The target is the bacterial small ribosomal subunit protein bS16.

Target sequence: MAVKIRLRRMGSKRNAHYRLVVADSRKPRDGRFVEEIGYYNPTTEPATVKVDEEKAIKWLKNGAQPSNTVRSLLKKTGVLAKFREQQQ

Starting nanobody, numbered sequentially along the chain: EVQLVESGGGLVQPGGSLRLSCAASGFFSGYMFMSWVRQAPGKGLEWVATIFPDNSLIDYVDSVKGRFTISRDNAKKSLYLQMNSLRAEDTAVYYCAKEDVLRDEYDSRGQGTLVTVSS

The predicted pose of the binder on its target:
């Protein structure tokens, strides 16, 4: 609830790339992100996805809630699978 | 900046199929995240599927995998959801949406389109 992992757009609307960022939704005035954990660039062929697995798993263990688009990226990169293994 | 109108809903028996359409006006490109979300009676919004920019990734909620297919036609400014093997739990108002990645929320467009799966 309080901490989310979301995409933050960089670049133009027609040539956008994205950072995966951790943000605290309880502090709108400080609505800057807490930590960057990866990026997604759809303009490359194939599209580039990189996630800092260690940072991502840390935040997931702390209850951070990924957006649906971030969750899809975490699935694609195998980060969610690794997180679930460590919760066993 | 983009307006979305859903259509194609109706009443169907379990095991049946429907194809939902979403017509866009205004700015629409293949570099947008486009999603289907749904709201069952008395429930909140549930994410169903997303198609990523440049079609780099397509993802579904687990309950619809293998049964639903999201697609888009950028030339026609349209988004589609093919729904097969429908179940009673798929009954909902379906909305197409552009995901607001800055706010991590969906905007509902128009009235949505009602899908009822019942014997």
């Amino acid at each position: 609830m309080a901490v989310k992992i979301r995409l933050r757009r960089m670049g133009s609307k027609r040539n956008a790339h994205y950072r995966l960022v951790v943000a605290d939704s309880r502090k709108p005035r400080d609505g800057r992100f807490v930590e960057e954990i990866g990026y997604y660039n759809p303009t490359t062929e194939p599209a580039t996805v990189k996630v800092d697995e260690e940072k991502a798993i840390k935040w997931l263990k702390n209850g951070a809630q990924p957006s649906n688009t971030v969750r899809s990226l975490l699935k694609k990169t195998g980060v969610l699978a690794k997180f679930r293994e460590q919760q066993q | 900046e983009v307006q979305l109108v859903e259509s194609g809903g109706g009443l169907v028996q379990p095991g049946g199929s429907l194809r939902l359409s979403c017509a866009a006006s205004g700015f629409f490109s293949g570099y947008m995240f486009m999603s289907w979300v749904r709201q069952a009676p008395g429930k909140g919004l549930e994410w169903v599927a997303t198609i990523f920019p440049d079609n780099s990734l397509i993802d579904y909620v687990d309950s619809v995998k293998g049964r639903f297919t999201i697609s888009r036609d950028n030339a026609k400014k349209s988004l589609y959801l093919q729904m097969n093997s429908l179940r009673a739990e798929d009954t909902a108002v379906y909305y197409c949406a552009k995901e607001d990645v800055l706010r991590d929320e969906y905007d509902s467009r128009g009235q949505g389109t009602l899908v009822t799966v019942s014997s």

All structures and effects on binding are a prediction model's plausible guesses, not measurements.

## Step 1: F33 and P53

Binder F33 rests against target L7, Y18, Y40 and T69, and binder P53 against target P42. What does F33→I/P53→W do?

Result: The variant is a much poorer predicted binder, with no reliable placement on the target. Either swap could be responsible. The starting design remains the baseline until a variant improves on it.

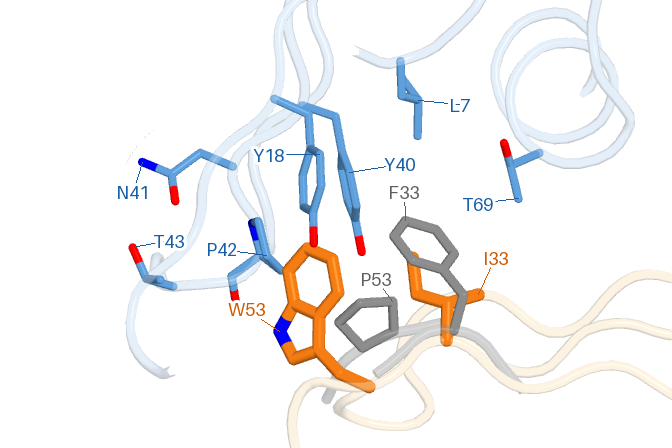
F33→I/P53→W overlaid on the earlier pose, with old side chains gray, new ones orange, and target residues, including Y18, Y40 and P42, blue. Here and below, any dashes link polar atoms that lie close in one sampled model; some don't hold up in repeat predictions, and the text doesn't count them.

## Step 2: E99 and L102

Binder E99 lies against target T69, while binder L102 only grazes target R6, L7 and R9. How does E99→L/L102→D fare?

Result: It is a better predicted binder and becomes the baseline. D102 hydrogen-bonds to the backbone of target R9 and, through its own backbone, to R6. L99 just brushes T69, and binder F27 leaves target K13. An acid probably suits this arginine-rich strand, though neither swap is tested alone.

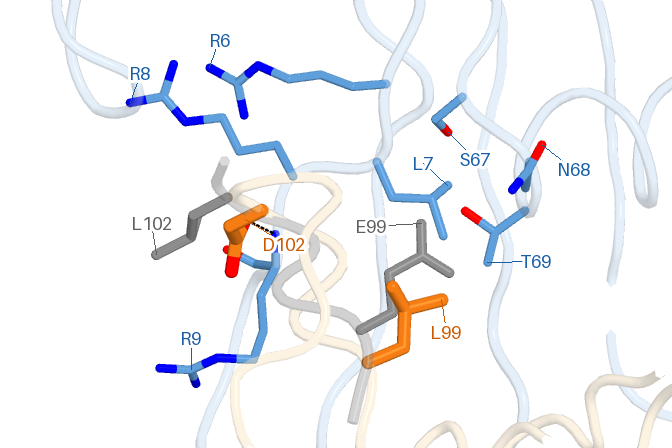
E99→L/L102→D beside target R6, L7, R9 and T69.

## Step 3: D59 and Y106

Binder D59 forms salt bridges with target R71 and K75 and a hydrogen bond with S72; binder Y106 skims target N68. What follows from D59→N/Y106→W?

Result: This is expected to be a far weaker binder, and its position is uncertain. Losing the charge at 59 is a plausible cause, but the tryptophan may contribute.

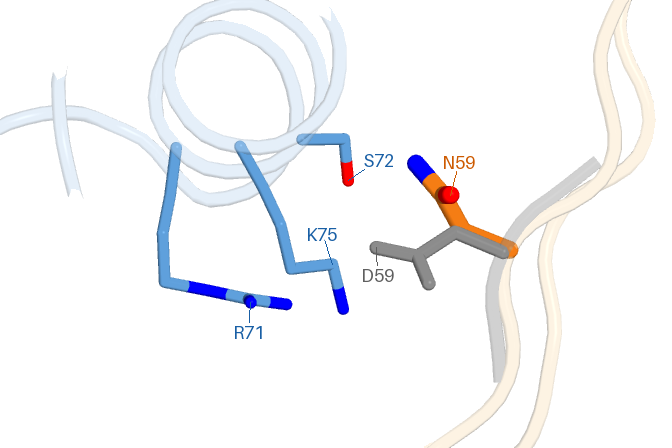
D59→N overlaid on the earlier pose, near target R71, S72 and K75.

## Step 4: D54

Binder D54 hardly reaches target P42. What happens with D54→Y?

Result: The swap gives a better predicted binder and is carried forward. Y54 lies against target P42 and T43 and hydrogen-bonds to the R14 backbone, so its longer reach seems to bridge two loops. Binder Y31 and L57 also gain contact with target K13 and L73, respectively.

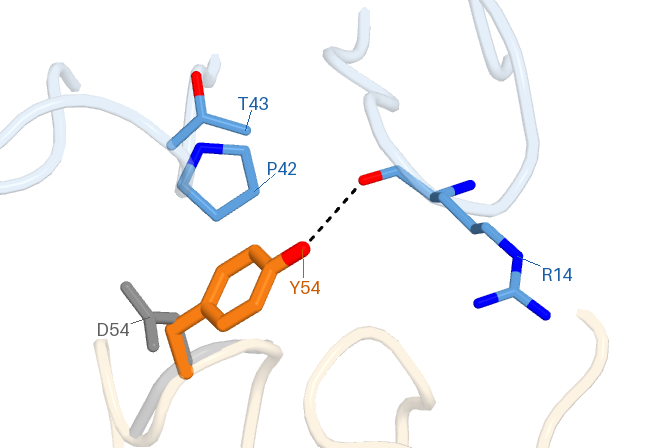
D54→Y with target R14, P42 and T43.

## Step 5: Y31 and P53

Binder Y31 leans on target K13 and R14, and binder P53 on target P42. What about Y31→W/P53→L?

Result: A much weaker binder is expected, and no dependable complex emerges. Both swaps add bulk, which may crowd these target loops.

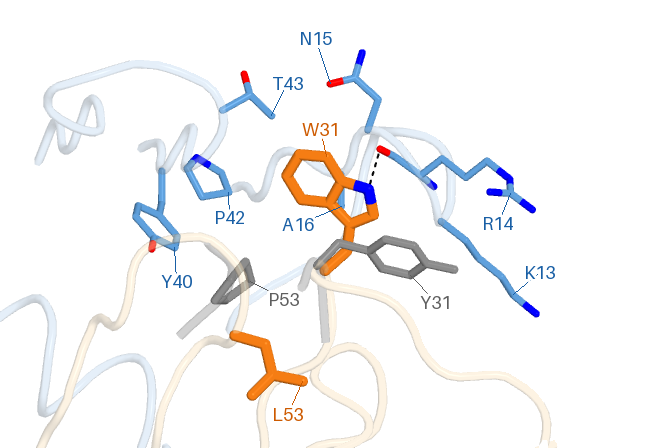
Y31→W/P53→L near target K13, R14 and P42.

## Step 6: F52

Binder F52 sits among target Y40, T69, S72 and L73. What does F52→W change?

Result: It makes a poorer predicted binder. W52 keeps those neighbors and adds target L7, and binder V101 reaches T69, but binder L57 loses L73. The larger ring may disturb the packing beside it.

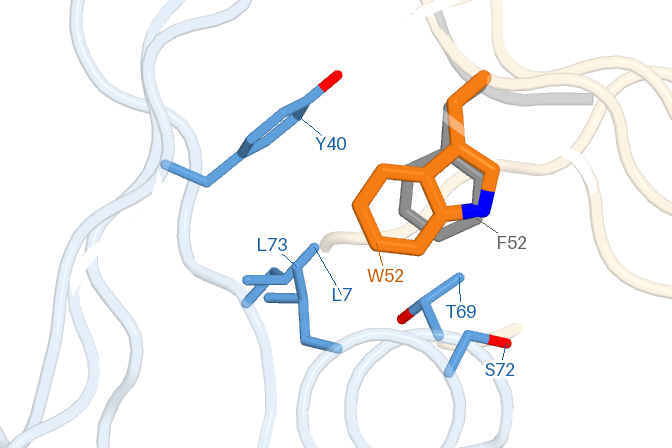
F52→W among target L7, Y40, T69 and L73.

## Step 7: Y31 and F52

Binder Y31 contacts target K13 and R14, while binder F52 lies between target Y40 and the helix bearing T69, S72 and L73. How does Y31→R/F52→Y compare?

Result: The variant is expected to be a weaker binder. R31 and Y52 hydrogen-bond to the backbones of target K13 and T69, respectively, but Y52 loses S72. Positive charge beside a basic loop, or a hydroxyl in a snug site, may cost more than these bonds return.

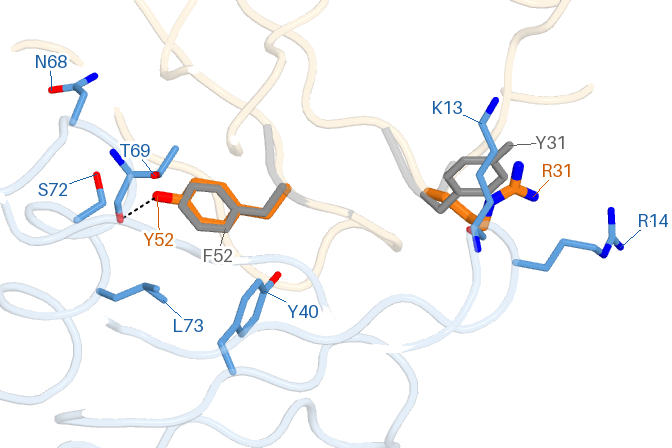
Y31→R/F52→Y with target K13, R14, Y40 and T69.

## Step 8: F52 and P53

Binder F52 and P53 together cover target Y40, P42 and the nearby helix. What comes of F52→M/P53→V?

Result: This is a far poorer predicted binder that cannot be placed with confidence. Losing the aromatic ring, proline's rigidity or both may unsettle the binder's CDR2 loop.

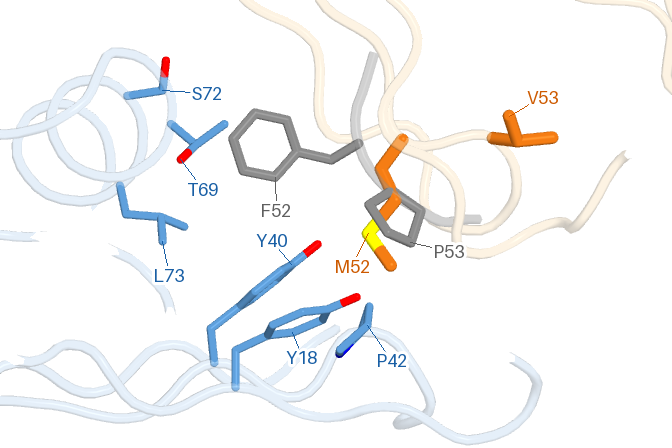
F52→M/P53→V overlaid on the earlier pose, near target Y40, P42 and L73.

## Step 9: F27 and P53

Binder F27 now has no lasting target contact, and binder P53 meets target P42. What does F27→Y/P53→L bring?

Result: It is expected to be a much weaker binder, with no trustworthy pose. Since position 27 changes only mildly, the proline swap is the likelier cause.

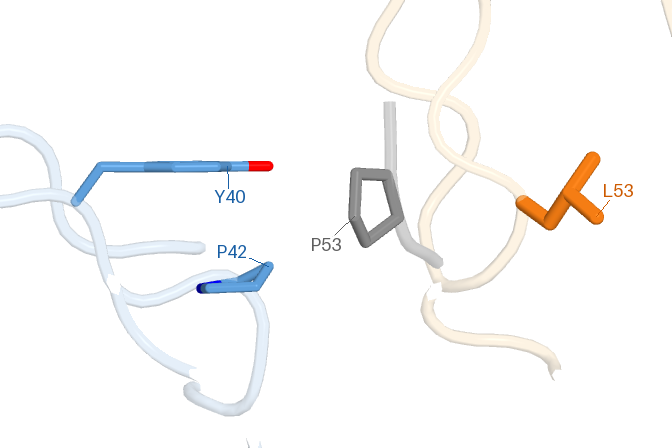
P53→L overlaid on the earlier pose, beside target Y40 and P42.

## Step 10: P53 and S56

Binder P53 touches target P42, and binder S56 hydrogen-bonds to target Y40. How does P53→V/S56→I turn out?

Result: The pair yields a much poorer predicted binder whose placement is unresolved. Isoleucine cannot replace serine's hydrogen bond, and valine may alter the loop's shape.

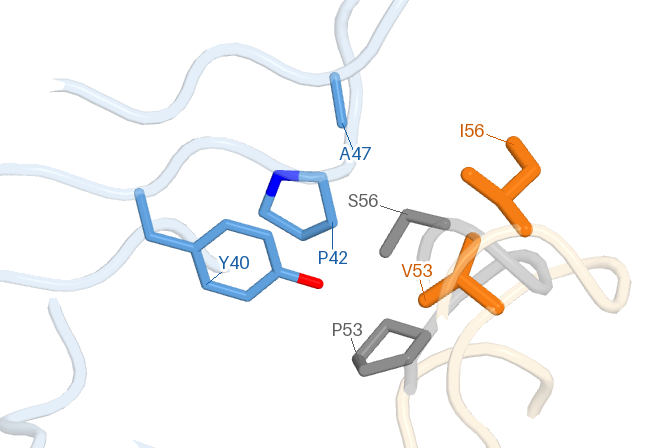
P53→V/S56→I overlaid on the earlier pose, with target Y40, P42 and A47.

## Step 11: F27 and S29

Neither binder F27 nor S29 touches the target consistently. What is the effect of F27→E/S29→R?

Result: This is expected to be a stronger binder, and both swaps join the baseline. E27 forms salt bridges with target K13 and R14, while binder R29 sits near the like charge of R14. The glutamate therefore seems the likelier contributor, although it is not tested alone.

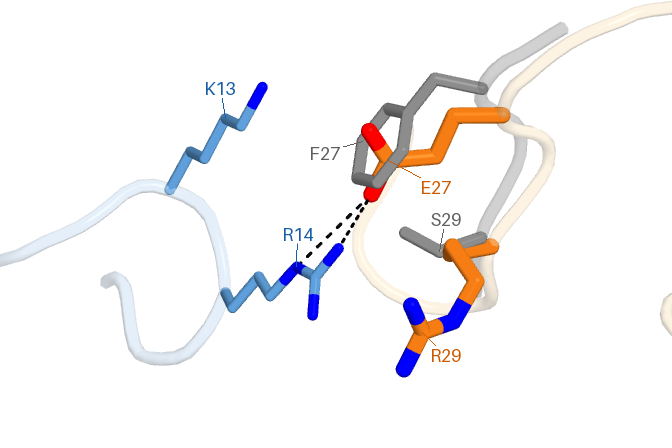
F27→E/S29→R beside target K13 and R14.

## Step 12: F33

Binder F33 nestles against target L7, Y18, Y40 and T69. What does F33→L do?

Result: The variant is a poorer predicted binder. L33 only grazes Y18 and T69, and binder R103 loses its backbone hydrogen bond to target R29. Leucine apparently cannot fill the space as the flat ring does.

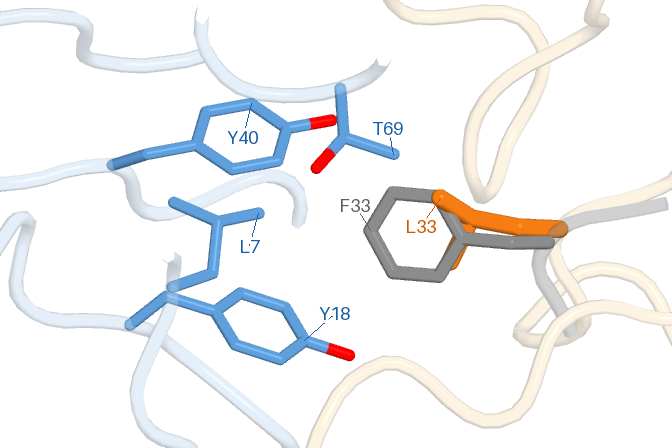
F33→L among target L7, Y18, Y40 and T69.

## Step 13: D102

Binder D102 hydrogen-bonds with target R6 and R9 and now also forms a salt bridge with R9. How does D102→E fare?

Result: It is about as good a predicted binder, and the baseline keeps D102. E102 retains the hydrogen bonds and reaches target R8 but lacks the salt bridge, while binder V101 gains target T69. These changes may cancel out.

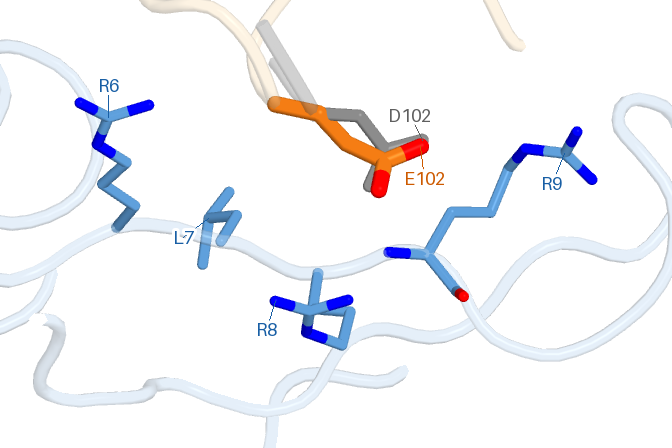
D102→E along target R6, L7, R8 and R9.

## Step 14: E27 and Y54

Binder E27 pairs with target K13 and R14; binder Y54 touches target P42 and bonds to the R14 backbone. What happens with E27→F/Y54→G?

Result: A far weaker binder is expected. Neither new residue holds a contact, binder F33 loses target Y40, and binder L57 loses target S72. Removing both anchors seems to loosen the wider interface.

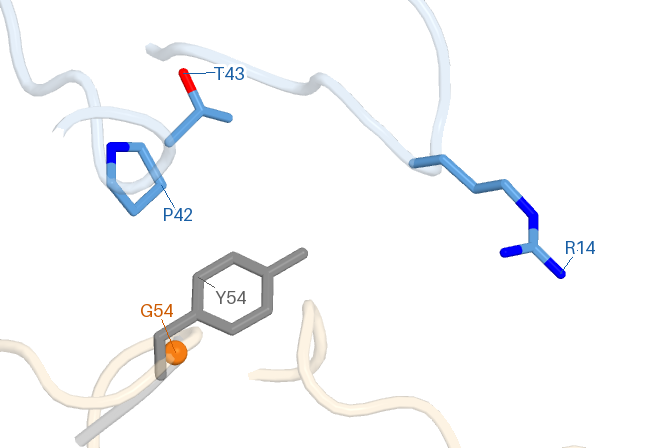
Y54→G near target R14, P42 and T43.

## Step 15: S56

Binder S56 shares a hydrogen bond with target Y40. What does S56→V change?

Result: This single swap makes a much poorer predicted binder. V56 touches target Y40 and A47 without the hydrogen bond, and binder F33 loses Y40. The small hydroxyl side chain may help seat Y40 against the binder.

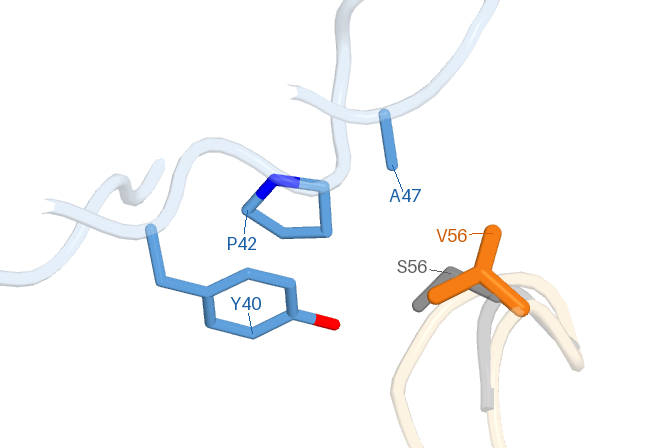
S56→V with target Y40, P42 and A47.

## Step 16: R29 and L57

Binder R29 is close to target R14, and binder L57 lies along target S72, L73 and K76. What about R29→N/L57→K?

Result: It is expected to be a much weaker binder and finds no convincing pose. Lysine may sacrifice hydrophobic packing and repel K76, though the swaps' effects cannot be separated.

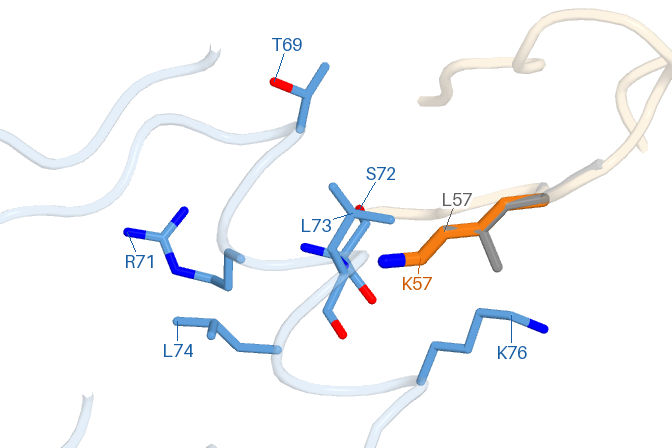
L57→K overlaid on the earlier pose, beside target S72, L73 and K76.

## Step 17: Y31 and S56

Binder Y31 rests on target K13 and R14, and binder S56 bonds to target Y40. How does Y31→N/S56→Y compare?

Result: This is a poorer predicted binder. N31 hydrogen-bonds to the K13 backbone, binder R29 gains K13, and Y56 spreads over target Y40, A47, V49 and K76. However, the Y40 hydrogen bond disappears, as do the bonds from binder E27 and Y54 to R14. These losses probably outweigh the added packing.

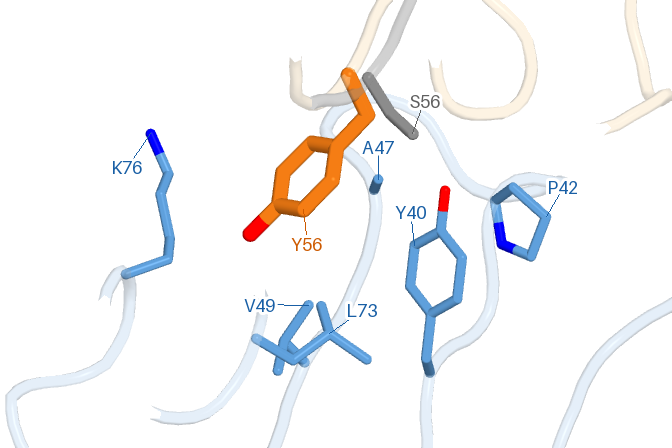
S56→Y among target Y40, A47, V49 and K76.

## Step 18: F33 and P53

Binder F33 contacts target L7, Y18, Y40 and T69, and binder P53 meets target P42. What follows from F33→L/P53→D?

Result: The variant is a far poorer predicted binder, lacking a reliable pose. F33→L alone costs less, which suggests that replacing proline with aspartate adds to the damage.

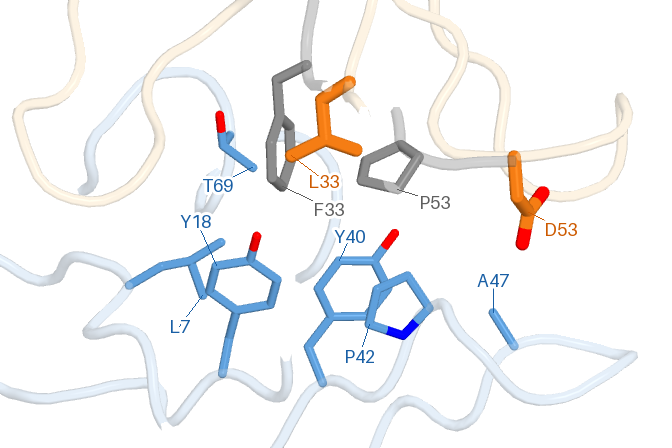
F33→L/P53→D near target L7, Y18, Y40 and P42.

## What does this target want from a binder?

The best design carries F27→E/S29→R/D54→Y/E99→L/L102→D and is a far better predicted binder than the start.

Its sequence: EVQLVESGGGLVQPGGSLRLSCAASGEFRGYMFMSWVRQAPGKGLEWVATIFPYNSLIDYVDSVKGRFTISRDNAKKSLYLQMNSLRAEDTAVYYCAKLDVDRDEYDSRGQGTLVTVSS

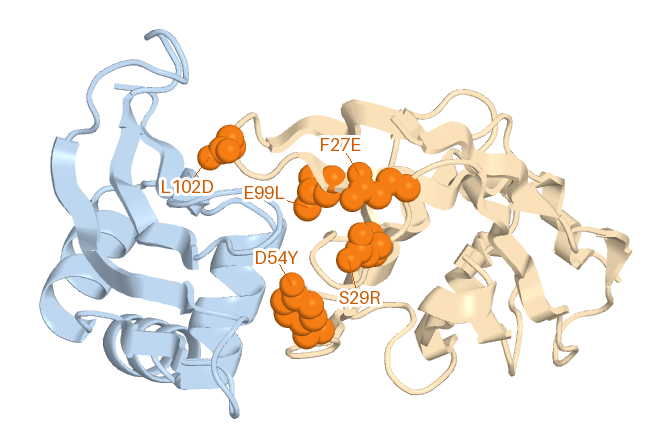
The whole final complex, with the target pale blue, the binder pale orange and side chains that differ from the start as orange spheres.

The predictions favor phenylalanines at binder positions 33 and 52, packed around target Y40 and T69. Leucine at 33 and tryptophan at 52 each fit less well. Beside them, they favor a small hydrogen-bonding serine at 56, a tyrosine at 54 and a proline at 53. Every variant lacking that proline is a far poorer predicted binder, although each carries a second swap.

Around this core, the favored designs meet basic target residues with acids: binder E27 for K13 and R14, D59 for K75, and D102 for the strand around R9, where glutamate serves about equally. They also keep an aromatic binder Y31 against the K13 loop and a hydrophobic L57 against the helix. These preferences rest mostly on paired swaps and are less certain.

The predictions argue against adding positive charge at 31 or 57, neutralizing 59, or enlarging 52 or 56, even when a larger side chain touches more of the target.